The target is a DUF1499 domain-containing protein from Mycoplasmatota: MPIYRTQDSHKDPKLQTKWYQNDYKESVAAVMTILKNFGFTLKHQDDNFGEFIFERKGDTLDVRVISLQRKQTAIDFNFNVSNFFDFGRGKQVISELYQRLDKMLTQRKFV

Starting nanobody, numbered sequentially rather than by an antibody scheme: DVQLQASGGGSVQAGGSLRLSCVASQNISGFTLMGWYRQVPGSQRERVALIYSKLTGYAGSVEGRFTISRDNAKNSIYLQMNNLKPEDSAVYYCRAYSGRAYWGQGTQVTVSS

In silico complex, binder last:
Amino acid sequence: MPIYRTQDSHKDPKLQTKWYQNDYKESVAAVMTILKNFGFTLKHQDDNFGEFIFERKGDTLDVRVISLQRKQTAIDFNFNVSNFFDFGRGKQVISELYQRLDKMLTQRKFV
Amino acid sequence: DVQLQASGGGSVQAGGSLRLSCVASQNISGFTLMGWYRQVPGSQRERVALIYSKLTGYAGSVEGRFTISRDNAKNSIYLQMNNLKPEDSAVYYCRAYSGRAYWGQGTQVTVSS
Repeated sequence: MPIYRTQDSHKDPKLQTKWYQNDYKESVAAVMTILKNFGFTLKHQDDNFGEFIFERKGDTLDVRVISLQRKQTAIDFNFNVSNFFDFGRGKQVISELYQRLDKMLTQRKFV
Repeated sequence: DVQLQASGGGSVQAGGSLRLSCVASQNISGFTLMGWYRQVPGSQRERVALIYSKLTGYAGSVEGRFTISRDNAKNSIYLQMNNLKPEDSAVYYCRAYSGRAYWGQGTQVTVSS
């Protein structure tokens, strides 16, 4: 079962964590909207740790919304794809999720 | 499985300082998110400080007084706690995330007035 995990220093740019100049609540609202549009259903939400679990027909998507301070929020994905022969489609889903987030939120530029 | 061992707690007078350490059983260079949480009896664990890659964040109640740091060579993160107040008294836990959450054993901090 393929697993696609984002992280800040990932070698693959499509799996690098994205940072936004948005607060936690704003960022969560964007995540909820975008994932609903991708057919995901929220199964678990823990605002104390910024942890969310979504499901879509056998796929499991863990989302982390990490607010370090005002206007400094990271969003990470851990995407468990049920299709054994996914041929990198999980990366494309993550890339498209980030493209949609980029339109709703303000990207943070690294200094 | 990753084991985290927190230490450095103790009793101190208000205004004092303590330094907590959290040592991982494995190389922590792959853990991009680590942090400290605290809990008083009867309450949920609350976030104190996070370190994500090179960036840090703090709960408002500790900002300016606490500093989280990371030493990959020693497989450790630290929490430097300055100007301690009685309301900082709690059991402090370290947490690391890499695909799943790992918790350390707690270390008691007691601040007397």

Every structure and binding effect here is computed, not measured.

## Trial 1: Leu55Lys

The binder's Leu55, in CDR2, rests against target Trp19 and Leu68. Per the model, Leu55Lys probably boosts affinity. Lys55 keeps the Trp19 contact, reaches target Phe110 and forms a salt bridge with target Asp8, which loses its hydrogen bond to binder Ser53. Lysine likely fits because its hydrocarbon stem can lie against aromatic rings while its charged tip meets the acid. This variant becomes the incumbent, the design that subsequent changes build on.

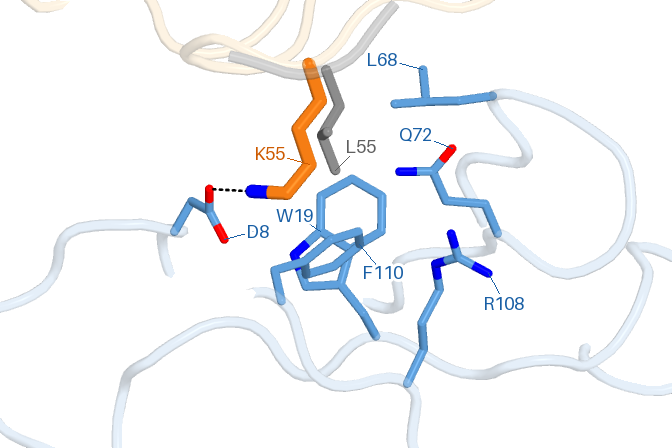
Leu55Lys (old side chain gray, new orange) with target Asp8, Trp19, Leu68 and Phe110 (blue). Here and below, any dashes link polar atoms that lie close in one sampled model; only those that persist from model to model count as bonds in the text.

## Trial 2: Gly30Ser/Lys55Leu/Gly57Ser/Ser98Asp

Binder Gly30 and Ser98 have no stable partners, Gly57 grazes target Leu68, and Lys55 holds the new salt bridge. With these changes, the nanobody is predicted to bind far more loosely than the incumbent. No reliable bound structure emerges. Giving up the bridge may contribute, but the reversion is not isolated here.

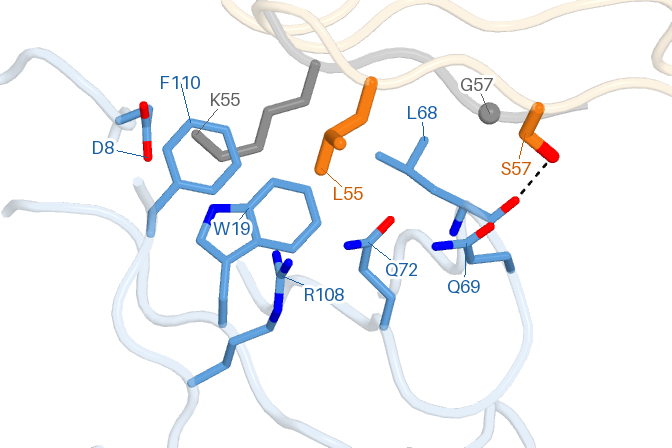
Lys55Leu/Gly57Ser with target Asp8, Trp19 and Leu68.

## Trial 3: Tyr52Trp/Ser53Thr/Gly57Asp/Gly99Lys

Binder Tyr52 lies against target Asp8, Trp19, Ile66 and Leu68 and hydrogen-bonds to Thr17 and Asp76. Ser53 touches target Asp8, while both glycines make only glancing contact. Incorporating this set is expected to reduce affinity sharply. The model cannot place the binder convincingly, so crowding by the larger tryptophan is only a guess.

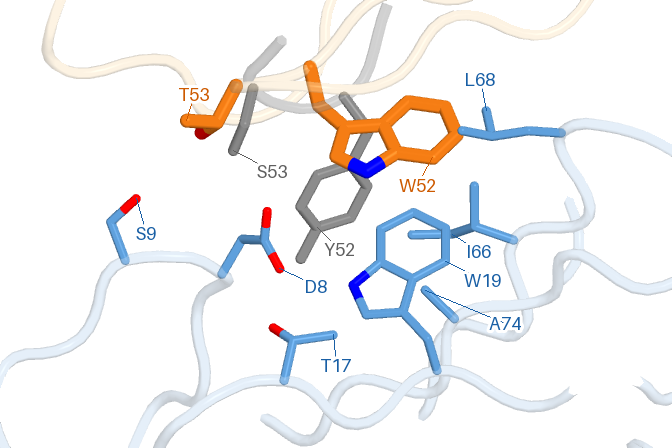
Tyr52Trp/Ser53Thr, overlaid on the earlier design's pose, with target Asp8, Thr17 and Trp19.

## Trial 4: Tyr52Met/Tyr97Trp

Binder Tyr52 covers the patch around target Trp19, and Tyr97, in CDR3, leans on target Arg64. Per the model, this pair probably lowers affinity. Met52 touches target Thr17, Trp19, Ile66 and Ala74 without hydrogen bonding. Trp97 keeps Arg64 and adds target Glu51, and binder Thr32 meets target Gln7. Both replacements still find partners, so the contacts don't clearly explain the drop.

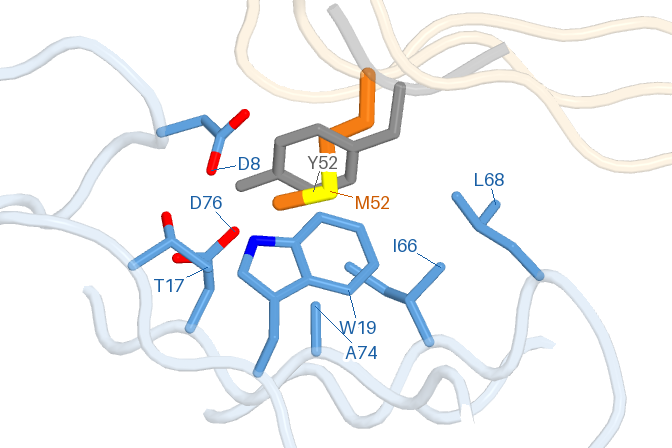
Tyr52Met with target Thr17, Trp19, Ile66 and Ala74.

## Trial 5: Leu50Tyr/Arg95Tyr

Binder Leu50 contacts target Leu68, while Arg95 lies on target Phe49 and pairs with Glu51. The double tyrosine variant comes out as a much looser predicted binder than the incumbent. Its placement is uncertain, but rigid rings may fit poorly where more adaptable side chains sat.

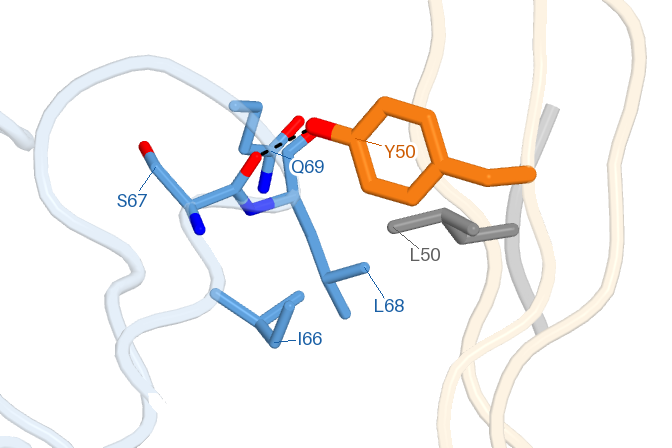
Leu50Tyr with target Ile66, Ser67 and Leu68.

## Trial 6: Thr32Val/Ser53Val/Lys55Leu/Gly57Ser

Binder Ser53 and Lys55 both engage target Asp8, while Thr32 and Gly57 skim target Gln7 and Leu68, respectively. Incorporating these changes is predicted to cut affinity heavily. There is no dependable complex to inspect, though surrounding Asp8 with greasy side chains would plausibly leave its charge unsatisfied.

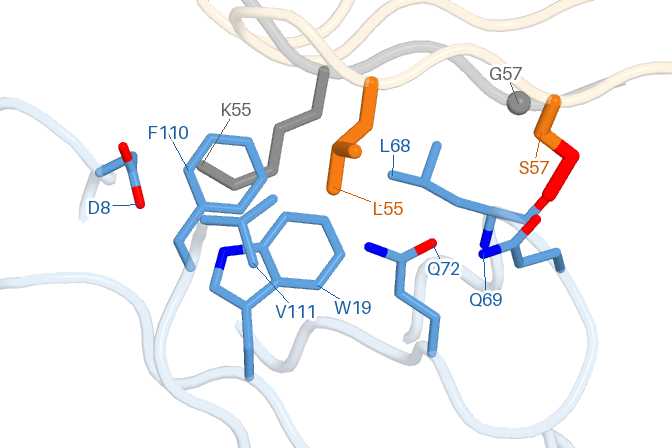
Lys55Leu/Gly57Ser with target Asp8, Leu68 and Phe110.

## Trial 7: Leu33Ile/Tyr52Gln/Lys55Arg/Tyr97Lys

Binder Leu33 touches target Ile66, Tyr52 and Lys55 share target Asp8 and Trp19, and Tyr97 meets target Arg64. Per the model, this combination probably lowers affinity a great deal. No clear binding geometry results. Arg55 preserves the positive charge, but Lys97 could be repelled by Arg64.

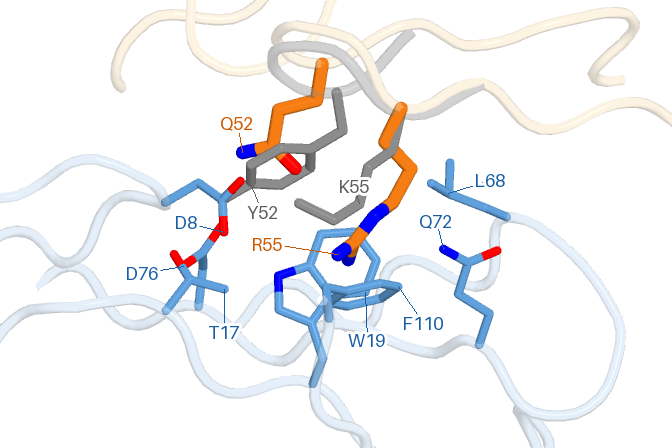
Tyr52Gln/Lys55Arg, overlaid on the earlier design's pose, with target Asp8, Trp19 and Asp76.

## Trial 8: Leu33Asn/Tyr52Phe/Lys55Gln/Tyr97Asp

The same binder positions change, starting from the same contacts with target Ile66, Trp19, Asp8 and Arg64. The result is modelled as a looser binder than the incumbent. Asn33 only brushes Ile66, while Phe52 and Gln55 both contact target Trp19 and Leu68. Asp8 loses its salt bridge but regains the hydrogen bond from binder Ser53. Asp97 pairs with Arg64 but sits near target Glu51. That repulsion and the missing lysine are plausible costs.

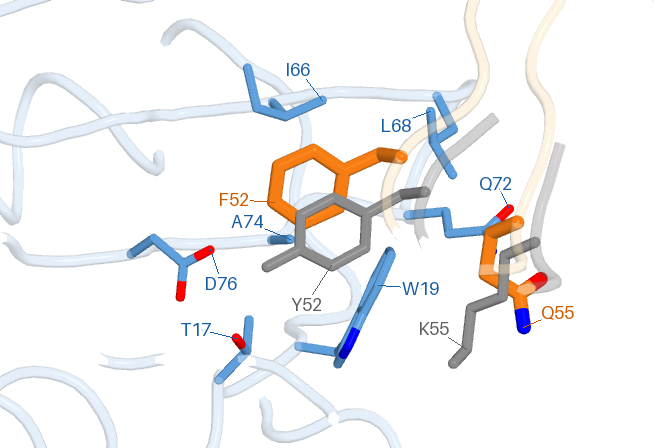
Tyr52Phe/Lys55Gln with target Trp19, Ile66 and Leu68.

## Trial 9: Thr32Val/Ser53Arg/Gly57Ala/Arg95Tyr

Binder Ser53 touches target Asp8, Arg95 engages target Phe49 and Glu51, and Thr32 and Gly57 are marginal. Incorporating this set is expected to reduce affinity greatly. Without a trustworthy bound structure the cause stays open, although Arg95Tyr is a suspect shared with trial 5.

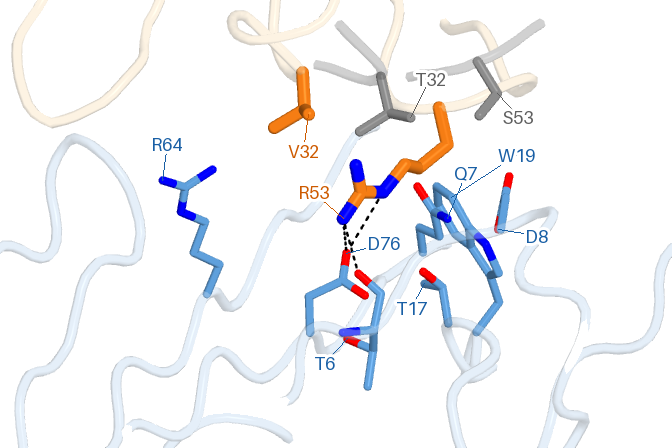
Thr32Val/Ser53Arg with target Gln7, Asp8 and Asp76.

## Trial 10: Gly30Ile/Leu33Asp/Arg95Gln/Ser98Arg

Binder Leu33, in CDR1, sits on target Ile66, and Arg95 pairs with target Glu51. Gly30 and Ser98 make no lasting contact. Per the model, these changes probably boost affinity.

Asp33 forms a salt bridge with target Arg64, and Gln95 gives up Glu51 but stays on target Phe49. Arg98 lies against target Arg5 despite their like charges, and Ile30 finds no partner. In the framework, Gln44 hydrogen-bonds to target Asn48, and Arg47 moves its hydrogen bond from the backbone of target Ser67 to that of Phe49, nearing Arg64. Binder Tyr52 loses its contact with target Asp8 and its bond to Thr17.

Giving Arg64 an acidic partner is a likely benefit, though no change is isolated. The whole set enters the incumbent.

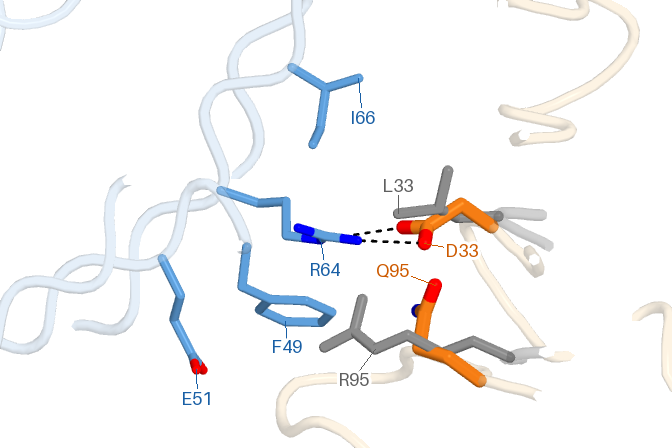
Leu33Asp/Arg95Gln with target Phe49, Glu51, Arg64 and Ile66.

## Trial 11: Asp33Asn/Leu50Pro/Thr56Ile/Gly57Ser

Binder Asp33 pairs with target Arg64, Leu50 covers target Ile66 and Leu68, and Thr56 and Gly57 graze Leu68. This variant is predicted to bind far more loosely than the incumbent. Asn33 holds Arg64 by a hydrogen bond only, Pro50 hardly reaches Ile66, and Ile56 has no stable partner. Ser57 bonds to the Leu68 backbone, and binder Tyr52 recovers target Asp8 and Thr17. Those gains apparently cannot offset the lost charge pair and packing, and proline may also distort the binder's strand.

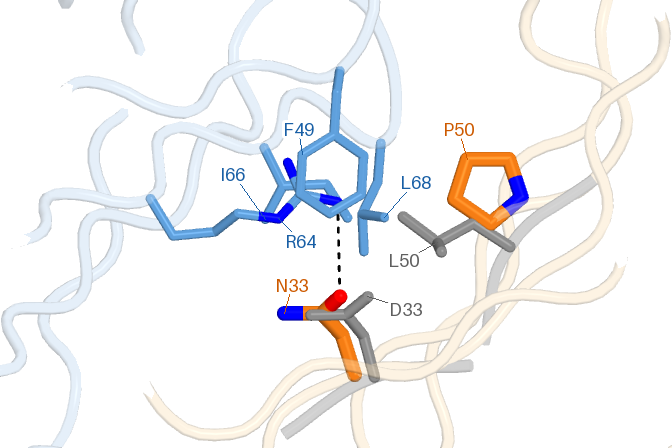
Asp33Asn/Leu50Pro with target Arg64, Ile66 and Leu68.

## Trial 12: Thr56Leu/Gly57Arg

Both original binder residues only skim target Leu68. Incorporating the larger pair is expected to reduce affinity severely. The model settles on no convincing complex, perhaps because arginine needs room that the glycine site lacks.

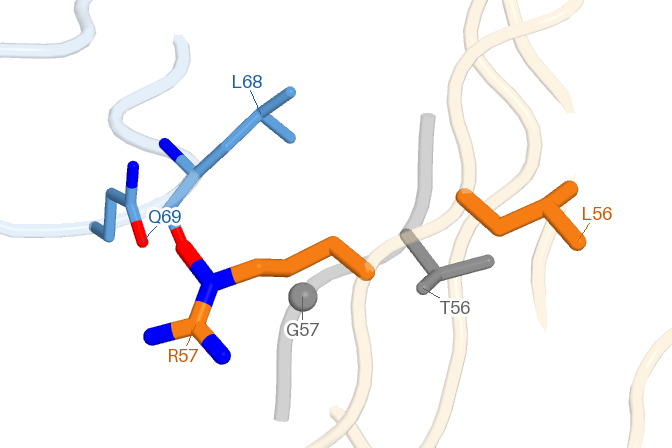
Thr56Leu/Gly57Arg with target Leu68 and Gln69.

## Trial 13: Leu50Met/Tyr52Val

Binder Leu50 contacts target Ile66 and Leu68. Tyr52 spreads over those residues plus target Trp19, Arg64 and Ala74, and hydrogen-bonds to Asp76. Per the model, Leu50Met/Tyr52Val probably boosts affinity by a wide margin.

Met50 now touches just Ile66, and Val52 just Trp19. Elsewhere, binder Thr32 settles against Asp76, and binder Ser29 and Arg45 make backbone hydrogen bonds to target Gln7 and Asn48, respectively. The bonds from binder Gln44 to Asn48 and from Tyr97 to target Asp62 disappear. Compact valine beside flexible methionine may let the nanobody seat better and bring CDR1 in, but neither earns the credit alone. Both join the incumbent.

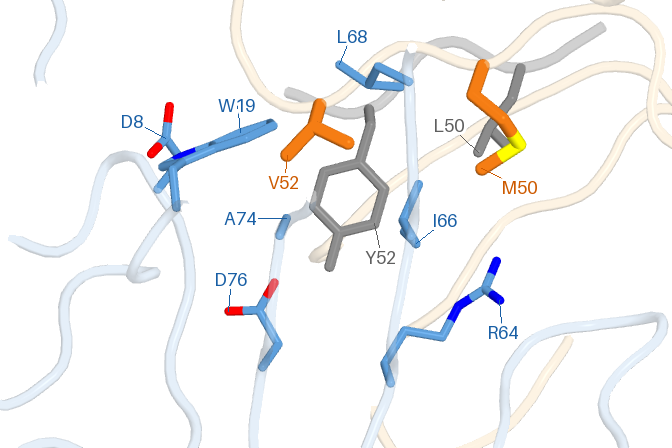
Leu50Met/Tyr52Val with target Trp19, Ile66, Leu68 and Asp76.

## Trial 14: Thr56Phe/Gly99Arg

Binder Thr56 brushes target Leu68, and Gly99 lightly touches target Glu51, Asp62 and Asn78. The pair yields a looser predicted binder than the incumbent. Phe56 makes only faint contact, and Arg99 lands near target Arg5. Binder Arg47 and Met50 pick up Leu68, but Ser29, Thr32 and Tyr37 lose target Gln7, Asp76 and Phe49, respectively. Repulsion from Arg5 may be nudging the binder out of position.

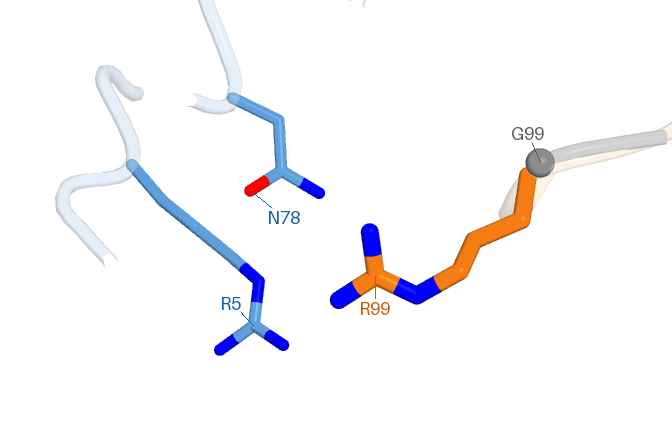
Gly99Arg, with the old binder overlaid on the new pose, beside target Arg5 and Asn78.

## Trial 15: Thr56Asn

Binder Thr56 sits at the fringe of target Leu68. Incorporating Thr56Asn is expected to leave affinity about the same. Asn56 is equally peripheral, which likely explains the indifference, and the incumbent keeps threonine.

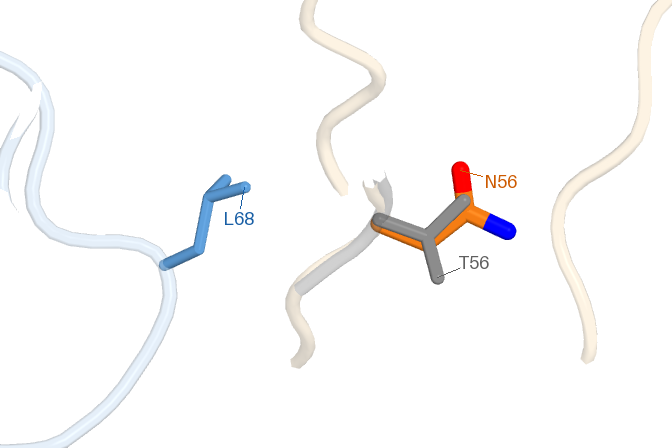
Thr56Asn with target Leu68.

## Trial 16: Lys55Phe/Tyr58Met/Gln95Trp/Tyr97Leu

Binder Lys55 bridges to target Asp8, Tyr58 grazes target Leu68, and Gln95 rests on target Phe49. Tyr97 contacts target Phe49 and Arg64 and hydrogen-bonds to Glu51. Per the model, this set probably lowers affinity steeply. No reliable placement is found, but these replacements would presumably deprive Asp8 and Glu51 of polar partners.

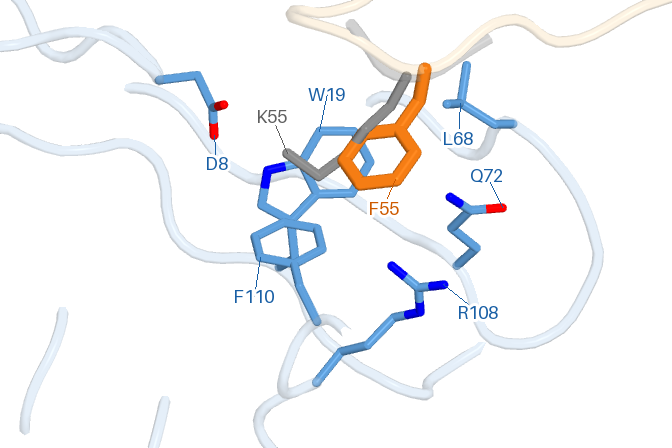
Lys55Phe with target Asp8, Trp19 and Phe110.

## Trial 17: Met50Val

Binder Met50 lies against target Ile66. With Met50Val, the nanobody is predicted to bind about as tightly as the incumbent. Val50 reaches the same residue, suggesting that a modest aliphatic contact suffices. Methionine stays.

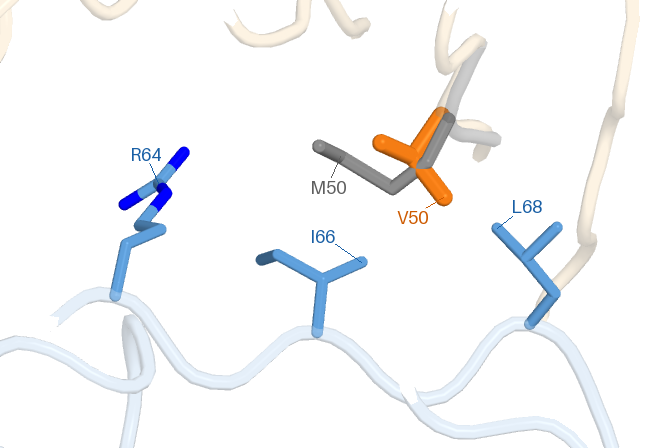
Met50Val with target Arg64, Ile66 and Leu68.

## Trial 18: Thr56Ser

This change trims a methyl group from binder Thr56, which scarcely reaches target Leu68. Incorporating it is not expected to alter affinity appreciably. Ser56 makes the same faint contact, so the methyl seems to add little. The incumbent is unchanged.

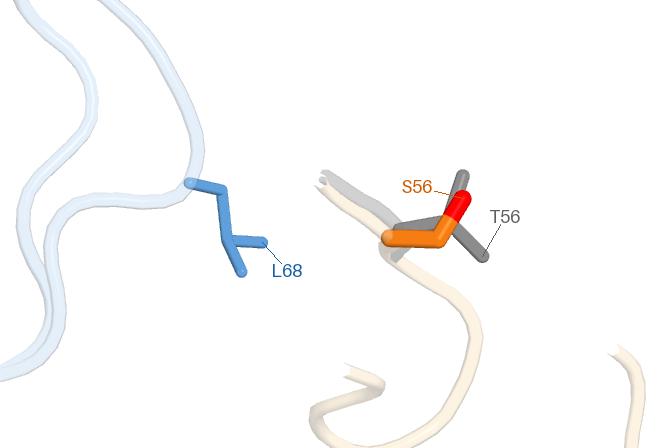
Thr56Ser with target Leu68.

## What this target wants

The best design carries Gly30Ile/Leu33Asp/Leu50Met/Tyr52Val/Leu55Lys/Arg95Gln/Ser98Arg. Its interface is modelled with confidence, and its predicted binding is far stronger than that of the starting nanobody.

Final sequence: DVQLQASGGGSVQAGGSLRLSCVASQNISIFTDMGWYRQVPGSQRERVAMIVSKKTGYAGSVEGRFTISRDNAKNSIYLQMNNLKPEDSAVYYCQAYRGRAYWGQGTQVTVSS

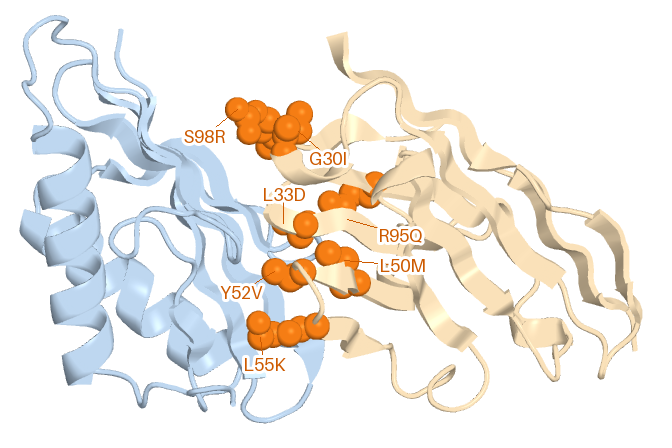
The final complex, with the target pale blue, the binder pale orange and side chains that differ from the start as orange spheres.

The predictions favor compact hydrophobic packing flanked by matched charges. In CDR2, that means methionine or valine at 50 against target Ile66, valine at 52 against target Trp19, and lysine at 55 for target Asp8, Trp19 and Phe110. The lysine is the only gain demonstrated by a lone change.

They also favor a design with an acid at 33 facing target Arg64 and a tyrosine at 97 bonding to target Glu51. Binder Tyr37, Gln95, Tyr97, Ala101 and Trp103 gather around target Phe49, so the framework carries part of this interface too. Position 56 tolerates small polar residues.

The warnings are less certain because they come from combined changes. The predictions disfavor designs with hydrophobic residues at 55, proline or tyrosine at 50, aromatics at 95, positive charge at 99 near target Arg5, or a replacement for the binder's Gly57.